# Side-chain swaps in a minibinder against a bacterial PIN domain

A tryptophan stands out on one helix of the target, a bacterial PIN domain-containing protein, at a site that also takes in a second helical stretch and neighboring loops. The binder is a three-helix protein of 79 residues. All structures and outcomes here reflect how a computational model sees the interface, and none comes from an experiment.

Target sequence: MTYLLDTHALLWALTDPSRLGPHAHEVLVNRSSSIVVSAVTAWEIATKHRLGKLPQADALLGAYGRHLDRLGAERLPVSEEHALLAGRLDWAHRDPFDRMLAAQAILESLTLVTADEAFTSLPGITLLW

Starting binder sequence: KSRYIADRVEDLQMQPLGIWLHIDKDPDAVSDENKERFQELAARAKAHAEGDPSEAEVDELLEELNELEAKVKAEIAAN

Here is the predicted structure of the unmutated complex.
């Protein structure tokens, strides 16, 4: 099983794992779990920090790779195919970060770790919290 | 030792992010007193990380951050 973290799941995993849903928490403490973090999440954190929506993220951004290494997370780059599907999804949800994560989860057969109910309306995606 | 201090300074920088995420998710549940305390401690954590703090200074501030985190989480749980 391979799990793609959404941005807030990553943030809780790095700061307070007790805020993760019980299934998400179980996945993250299991050393056999394959954890994936998208390059889109790096873009979202950096964007929100710049806009003042994540003001306390300086340290995370300054050592981003090391924090992902401590989780044992694999990095998923954005491909052309990911981007094309993200733009074309028949889904009313407009958030471009979420659309990219959804496209990657579908195309790479990843279980998306998220508490966001918006994803429940999207067919072809597996969710966990 | 530089590794011990570097690890603890990293905790000083990451713990305010966790506390902020709690406050941001449930801002009406957290008292103005603890929000103000958060701003004070976060500013001190940044100053220590940018300076050359002693082990005692780092440990003291981490203890204050731990206490604040517990208070913030208790206020959220009470709602």
């Amino acid at each position: 099983m391979t799990y793609l973290l959404d941005t807030h799941a990553l943030l809780w995993a790095l700061t307070d794992p007790s805020r993760l849903g019980p299934h998400a928490h179980e996945v993250l403490v299991n050393r056999s779990s394959s954890i994936v973090v998208s390059a889109v999440t790096a873009w979202e954190i950096a964007t929100k920090h710049r806009l003042g929506k994540l003001p306390q993220a300086d340290a995370l951004l300054g050592a981003y790779g090391r924090h992902l290494d401590r989780l044992g997370a694999e990095r998923l780059p954005v491909s052309e195919e990911h981007a094309l599907l993200a733009g074309r999804l028949d889904w009313a949800h407009r958030d471009p970060f979420d659309r990219m994560l959804a496209a990657q989860a579908i195309l790479e057969s990843l279980t998306l770790v998220t508490a966001d109910e918006a994803f429940t309306s999207l067919p072809g995606i597996t969710l966990l919290w | 030792k530089s590794r011990y201090i570097a690890d603890r300074v990293e905790d000083l920088q990451m713990q305010p992010l966790g506390i902020w995420l709690h406050i941001d998710k449930d801002p009406d549940a957290v008292s103005d007193e603890n929000k103000e305390r958060f701003q004070e401690l976060a500013a001190r954590a940044k100053a220590h990380a940018e300076g050359d703090p002693s082990e005692a200074e780092v440990d003291e501030l981490l203890e204050e951050l731990n206490e604040l985190e517990a208070k913030v989480k208790a206020e959220i749980a009470a709602n």

The binder's first helix supplies most of the starting interface. Its Glu10 and Met14 lie near target His67, its Leu17 and Trp20 meet the target loop around Gln56, and its Leu21 and His22 rest against target Trp12. Each candidate makes one swap in the best design so far.

## F38I

F38I ranks worse than the starting design. On the binder's second helix, isoleucine touches target Gln56 just as phenylalanine does. Binder Glu10 loses its hydrogen bond to target His67 amid other small shifts, but no clear cause emerges.

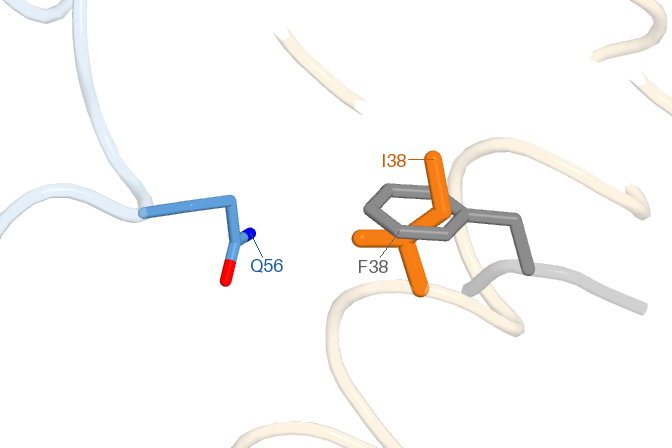
F38I beside target Gln56, with the old side chain gray, the new one orange and target residues blue. Here and below, any dashes link polar atoms that lie close in one sampled model; some don't hold up in repeat predictions, and the text doesn't count them.

## W20I

W20I is predicted to bind far more weakly. Tryptophan on the binder's first helix covers target Lys53, Leu54, Pro55 and Gln56, whereas isoleucine reaches only Gln56. Neighboring binder residues gain loop contacts, apparently too little to replace a broad ring.

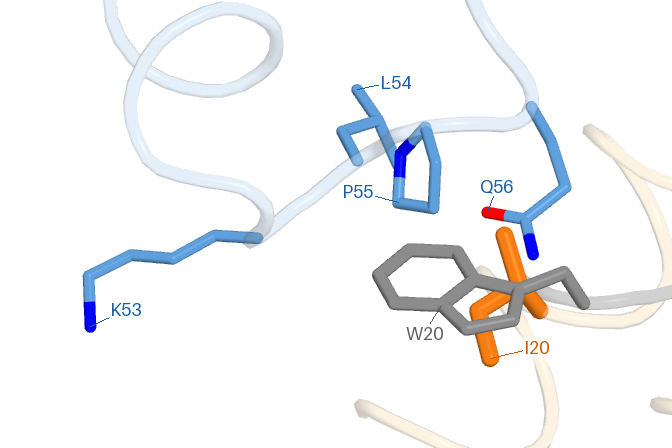
W20I with target Lys53, Leu54, Pro55 and Gln56.

## D26W

D26W ranks better and is carried forward. Aspartate in this binder loop has no stable partner, while tryptophan lies against target Trp12 and Arg19. Its ring suits both aromatic and cationic neighbors, which probably explains the gain. Binder Lys25 also no longer sits near the like-charged Arg19.

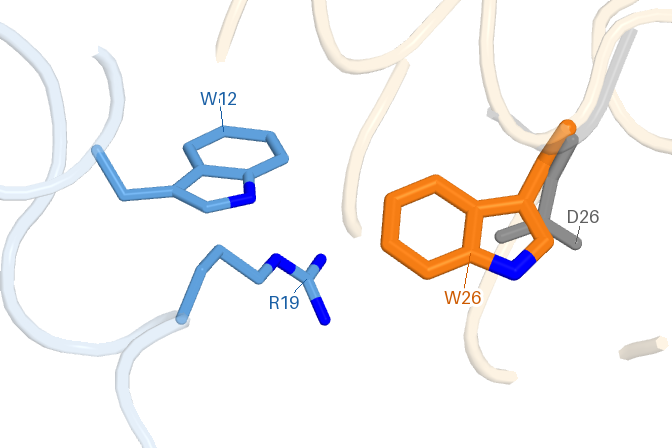
D26W with target Trp12 and Arg19.

## E36A

E36A ranks about level with the best design so far and is not kept. Neither side chain at this position on the binder's second helix makes lasting contact with the target.

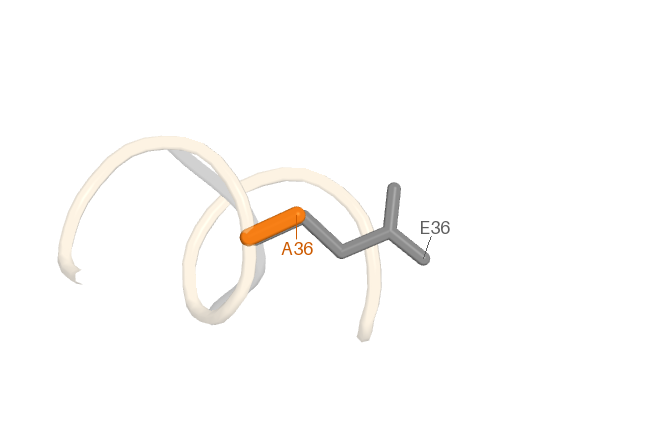
E36A, with no target residue near enough to draw.

## E10S

E10S leaves the ranking essentially unchanged and is set aside. Binder Glu10 forms salt bridges with target Arg66 and Arg70 and a hydrogen bond to His67, while serine only grazes His67 and Arg70. The charge pairs may add little because water competes for them.

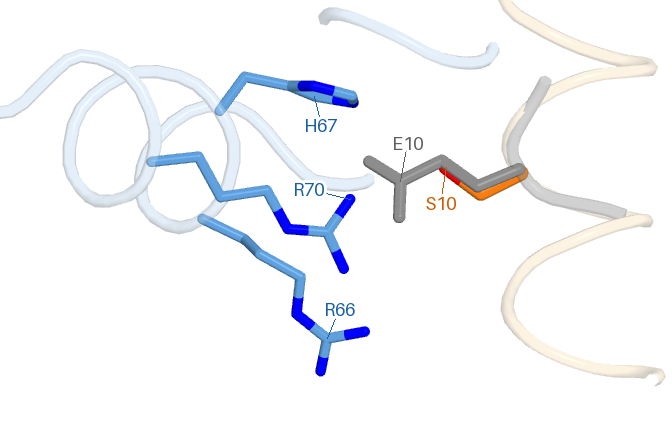
E10S with target Arg66, His67 and Arg70.

## E10Q

E10Q is predicted to bind about as tightly as the best design so far, so glutamate stays. Glutamine, similar in length but uncharged, merely brushes target Arg66, His67 and Arg70, again suggesting that these salt bridges are dispensable.

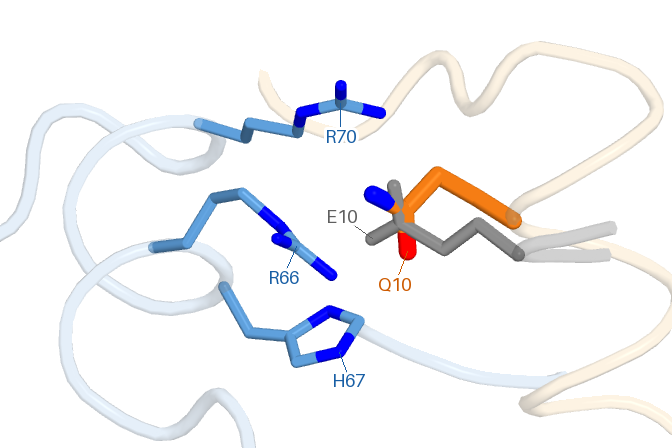
E10Q with target Arg66, His67 and Arg70.

## A42K

A42K is inferior by the score. Alanine on the binder's second helix scarcely reaches target Gln56, and lysine adds close contact and a hydrogen bond there. However, binder Lys46 loses its salt bridge to target Asp58, perhaps through repulsion between the lysines.

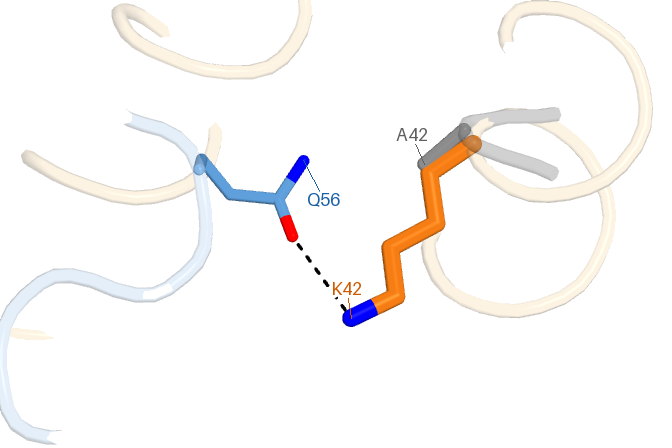
A42K beside target Gln56.

## H22E

H22E ranks worse. Binder His22 rests on target Trp12 and hydrogen-bonds to both Asp16 and Arg19. Glutamate gains a salt bridge with Arg19 but brings negative charge close to Asp16, a cost that likely outweighs the benefit.

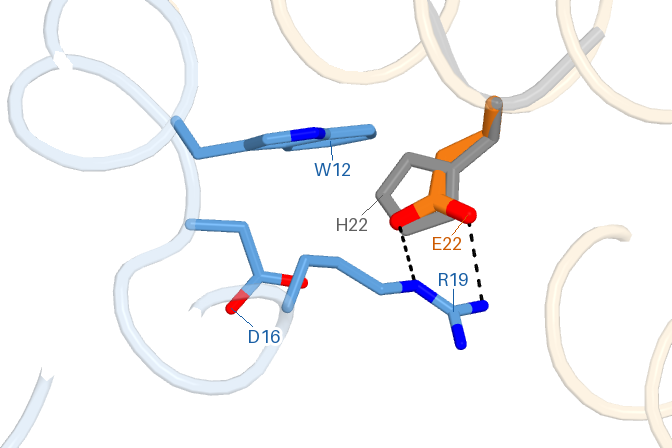
H22E with target Trp12, Asp16 and Arg19.

## H22W

With H22W, the candidate is predicted to bind more weakly. Tryptophan still touches target Trp12, Asp16 and Arg19 but hydrogen-bonds only to Asp16, and binder Lys25 again lies near Arg19. Histidine's ability to bond to both oppositely charged partners seems more useful than bulk.

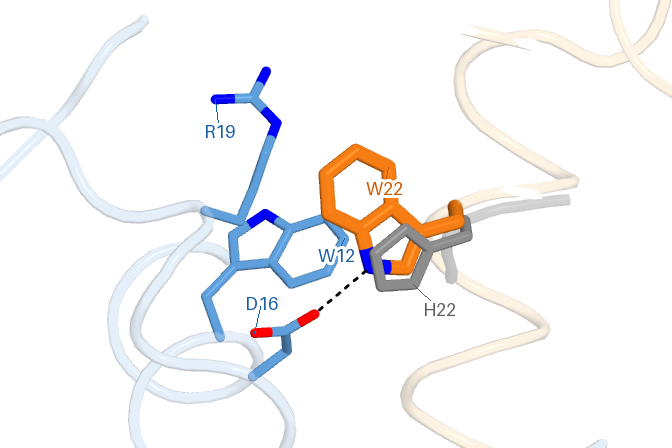
H22W with target Trp12, Asp16 and Arg19.

## I76A

I76A ranks worse. On the binder's third helix, isoleucine and alanine alike make only glancing contact with target Arg19, so the contacts do not explain the drop.

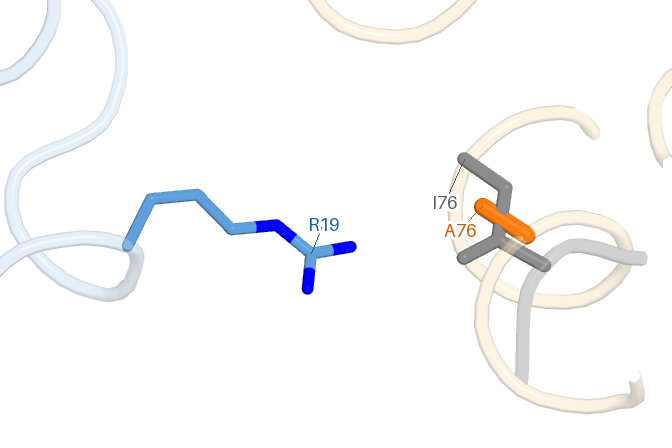
I76A near target Arg19.

## M14Q

M14Q is far inferior by the score. Binder Met14 spans target Leu60 and His67. Glutamine keeps only His67, and binder Glu10 loses its hold on that histidine. A polar amide is probably a poor match for this largely nonpolar patch.

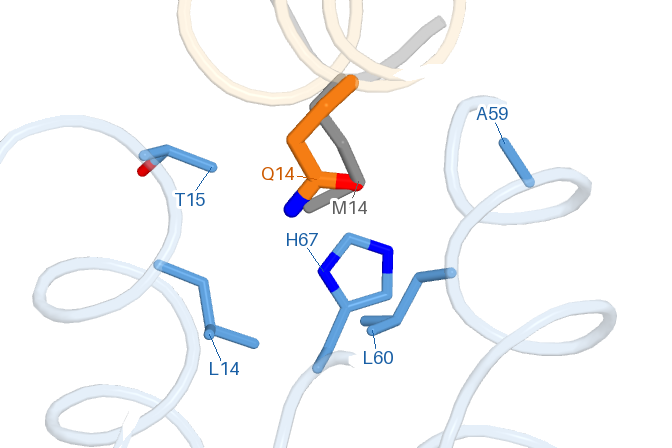
M14Q with target Leu14, Thr15, Ala59, Leu60 and His67.

## M14V

M14V ranks about the same and is not adopted. Valine also gives up target Leu60, while the hydrogen bond to target His67 passes from binder Glu10 to Gln13. Losing Leu60 is thus tolerable, which points to polarity as glutamine's problem.

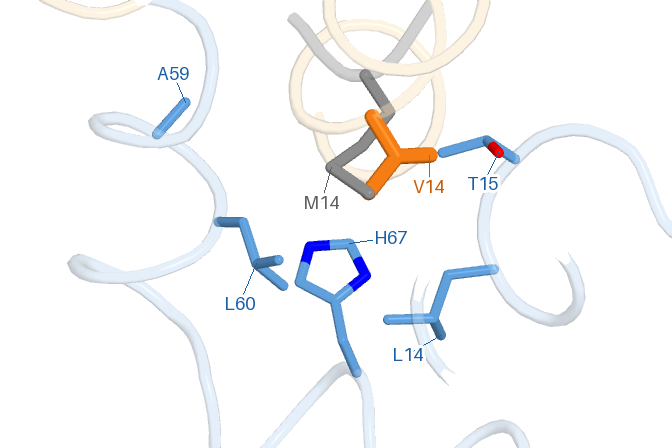
M14V with target Leu14, Thr15, Ala59, Leu60 and His67.

## F38D

F38D is predicted to bind more weakly. Aspartate trades the ring's contact with target Gln56 for a hydrogen bond. As with isoleucine, binder Trp20 shifts from resting on target Lys53 to bonding with its backbone, so phenylalanine may help position that tryptophan.

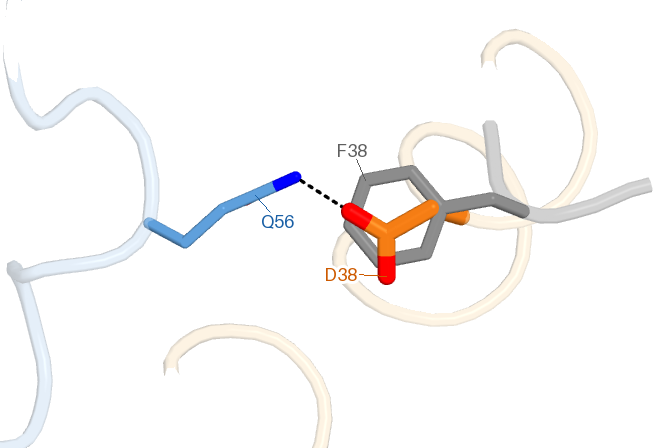
F38D beside target Gln56.

## W26A

W26A ranks worse. Alanine in the binder loop loses the contacts with target Trp12 and Arg19. Binder His22 also loses its packing against target Asp16 and its hydrogen bond to Arg19, suggesting that the large ring supports its neighbor too.

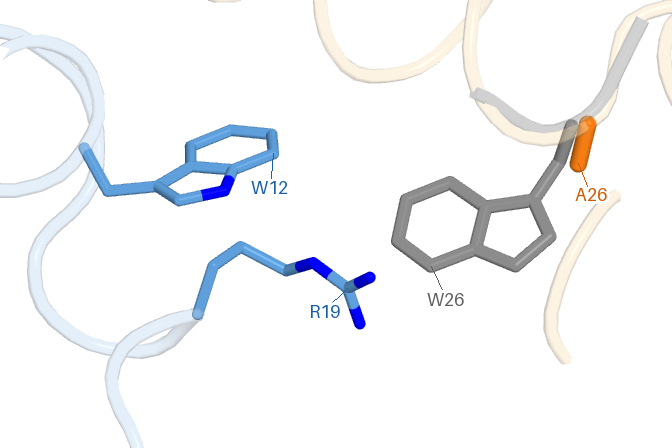
W26A with target Trp12 and Arg19.

## W20Y

W20Y is comparable by the score, and tryptophan is retained. Tyrosine still covers target Leu54, Pro55 and Gln56, and it hydrogen-bonds to the Lys53 backbone. Set beside isoleucine, this suggests that the loop favors an aromatic face.

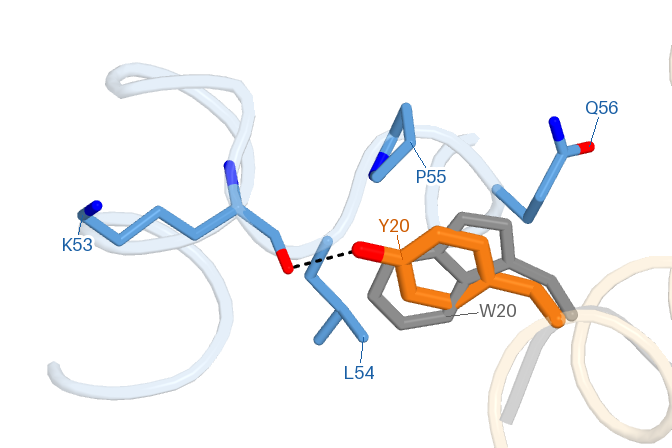
W20Y with target Lys53, Leu54, Pro55 and Gln56.

## P16V

P16V is predicted to bind more tightly and joins D26W in the best design so far. Proline hardly meets target Gln56, whereas valine settles against it. Binder Asp11 gains a salt bridge to target Arg70 and binder Leu17 reaches target Ala57, although binder Glu10 loses its hydrogen bond and Lys46 its salt bridge. Removing proline, which cannot donate a backbone hydrogen bond, may also steady the first helix.

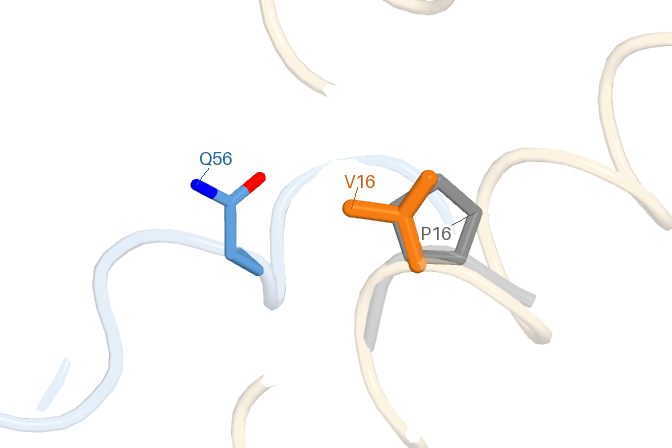
P16V beside target Gln56.

## M14I

M14I makes no appreciable difference to the ranking, so methionine stays. Isoleucine keeps target Leu60 and His67 and adds Thr15 and Ala59. A medium-sized nonpolar side chain seems sufficient, with no evident reward for the extra contacts.

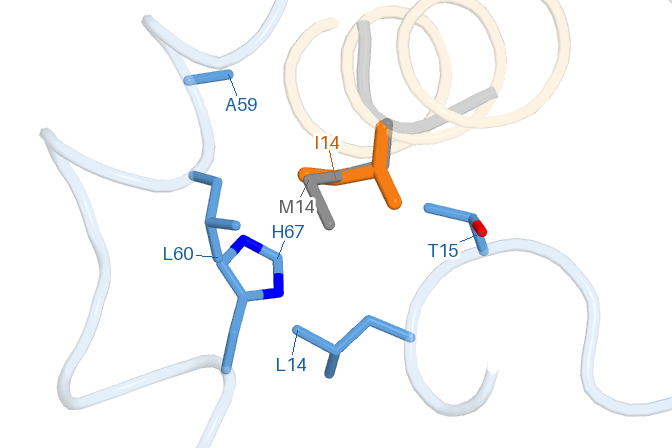
M14I with target Leu14, Thr15, Ala59, Leu60 and His67.

## M14Y

M14Y ranks far worse. Tyrosine reaches target Leu14 and hydrogen-bonds to His67 but leaves Leu60. Binder Leu17 loses target Ala57 and Leu60, and binder Asp11 loses its salt bridge. The ring is probably too bulky for the helix to sit closely.

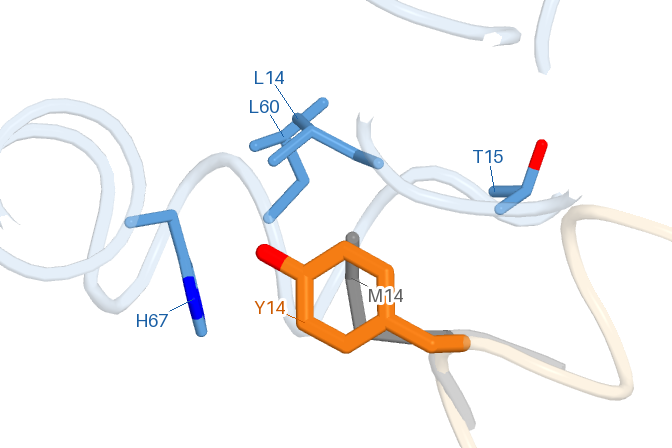
M14Y with target Leu14, Thr15, Leu60 and His67.

## The final design

The best design overall carries D26W and P16V. It ranks far better than the start, and its interface is predicted with confidence.

Final binder sequence: KSRYIADRVEDLQMQVLGIWLHIDKWPDAVSDENKERFQELAARAKAHAEGDPSEAEVDELLEELNELEAKVKAEIAAN

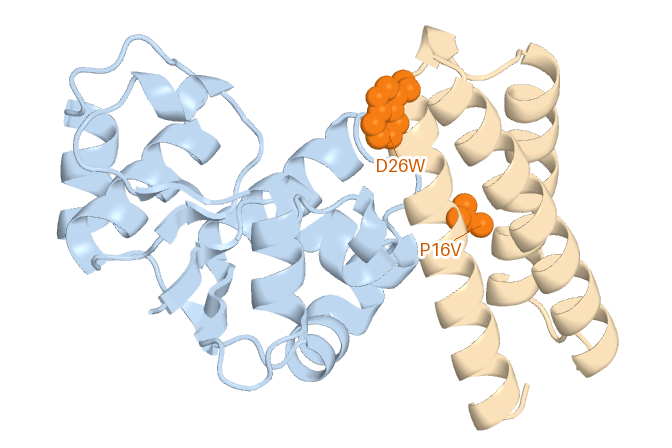
The final complex, with the target pale blue, the binder pale orange and the side chains introduced by P16V and D26W as orange spheres.

## What this target wants from a binder

The predictions favor a helix with a nonpolar face, supported by aromatic side chains. Binder position 14 suits methionine, valine or isoleucine, and position 20 needs a ring, tryptophan or tyrosine, over the target loop from Lys53 to Gln56. Binder Val16 and Phe38 are the preferred partners tried for target Gln56. Around target Trp12, Asp16 and Arg19, the favored binder pair is a hydrogen-bonding His22 with Trp26 alongside. Binder Leu17 and Leu21 also line the interface, but no swap tests them.

The predictions disfavor a polar amide or bulky ring at binder position 14, loss of the rings at 20, 26 or 38, glutamate or tryptophan at 22, lysine at 42 and alanine at 76. Charge at position 10 appears optional, and an added hydrogen bond or salt bridge does not by itself ensure tighter predicted binding.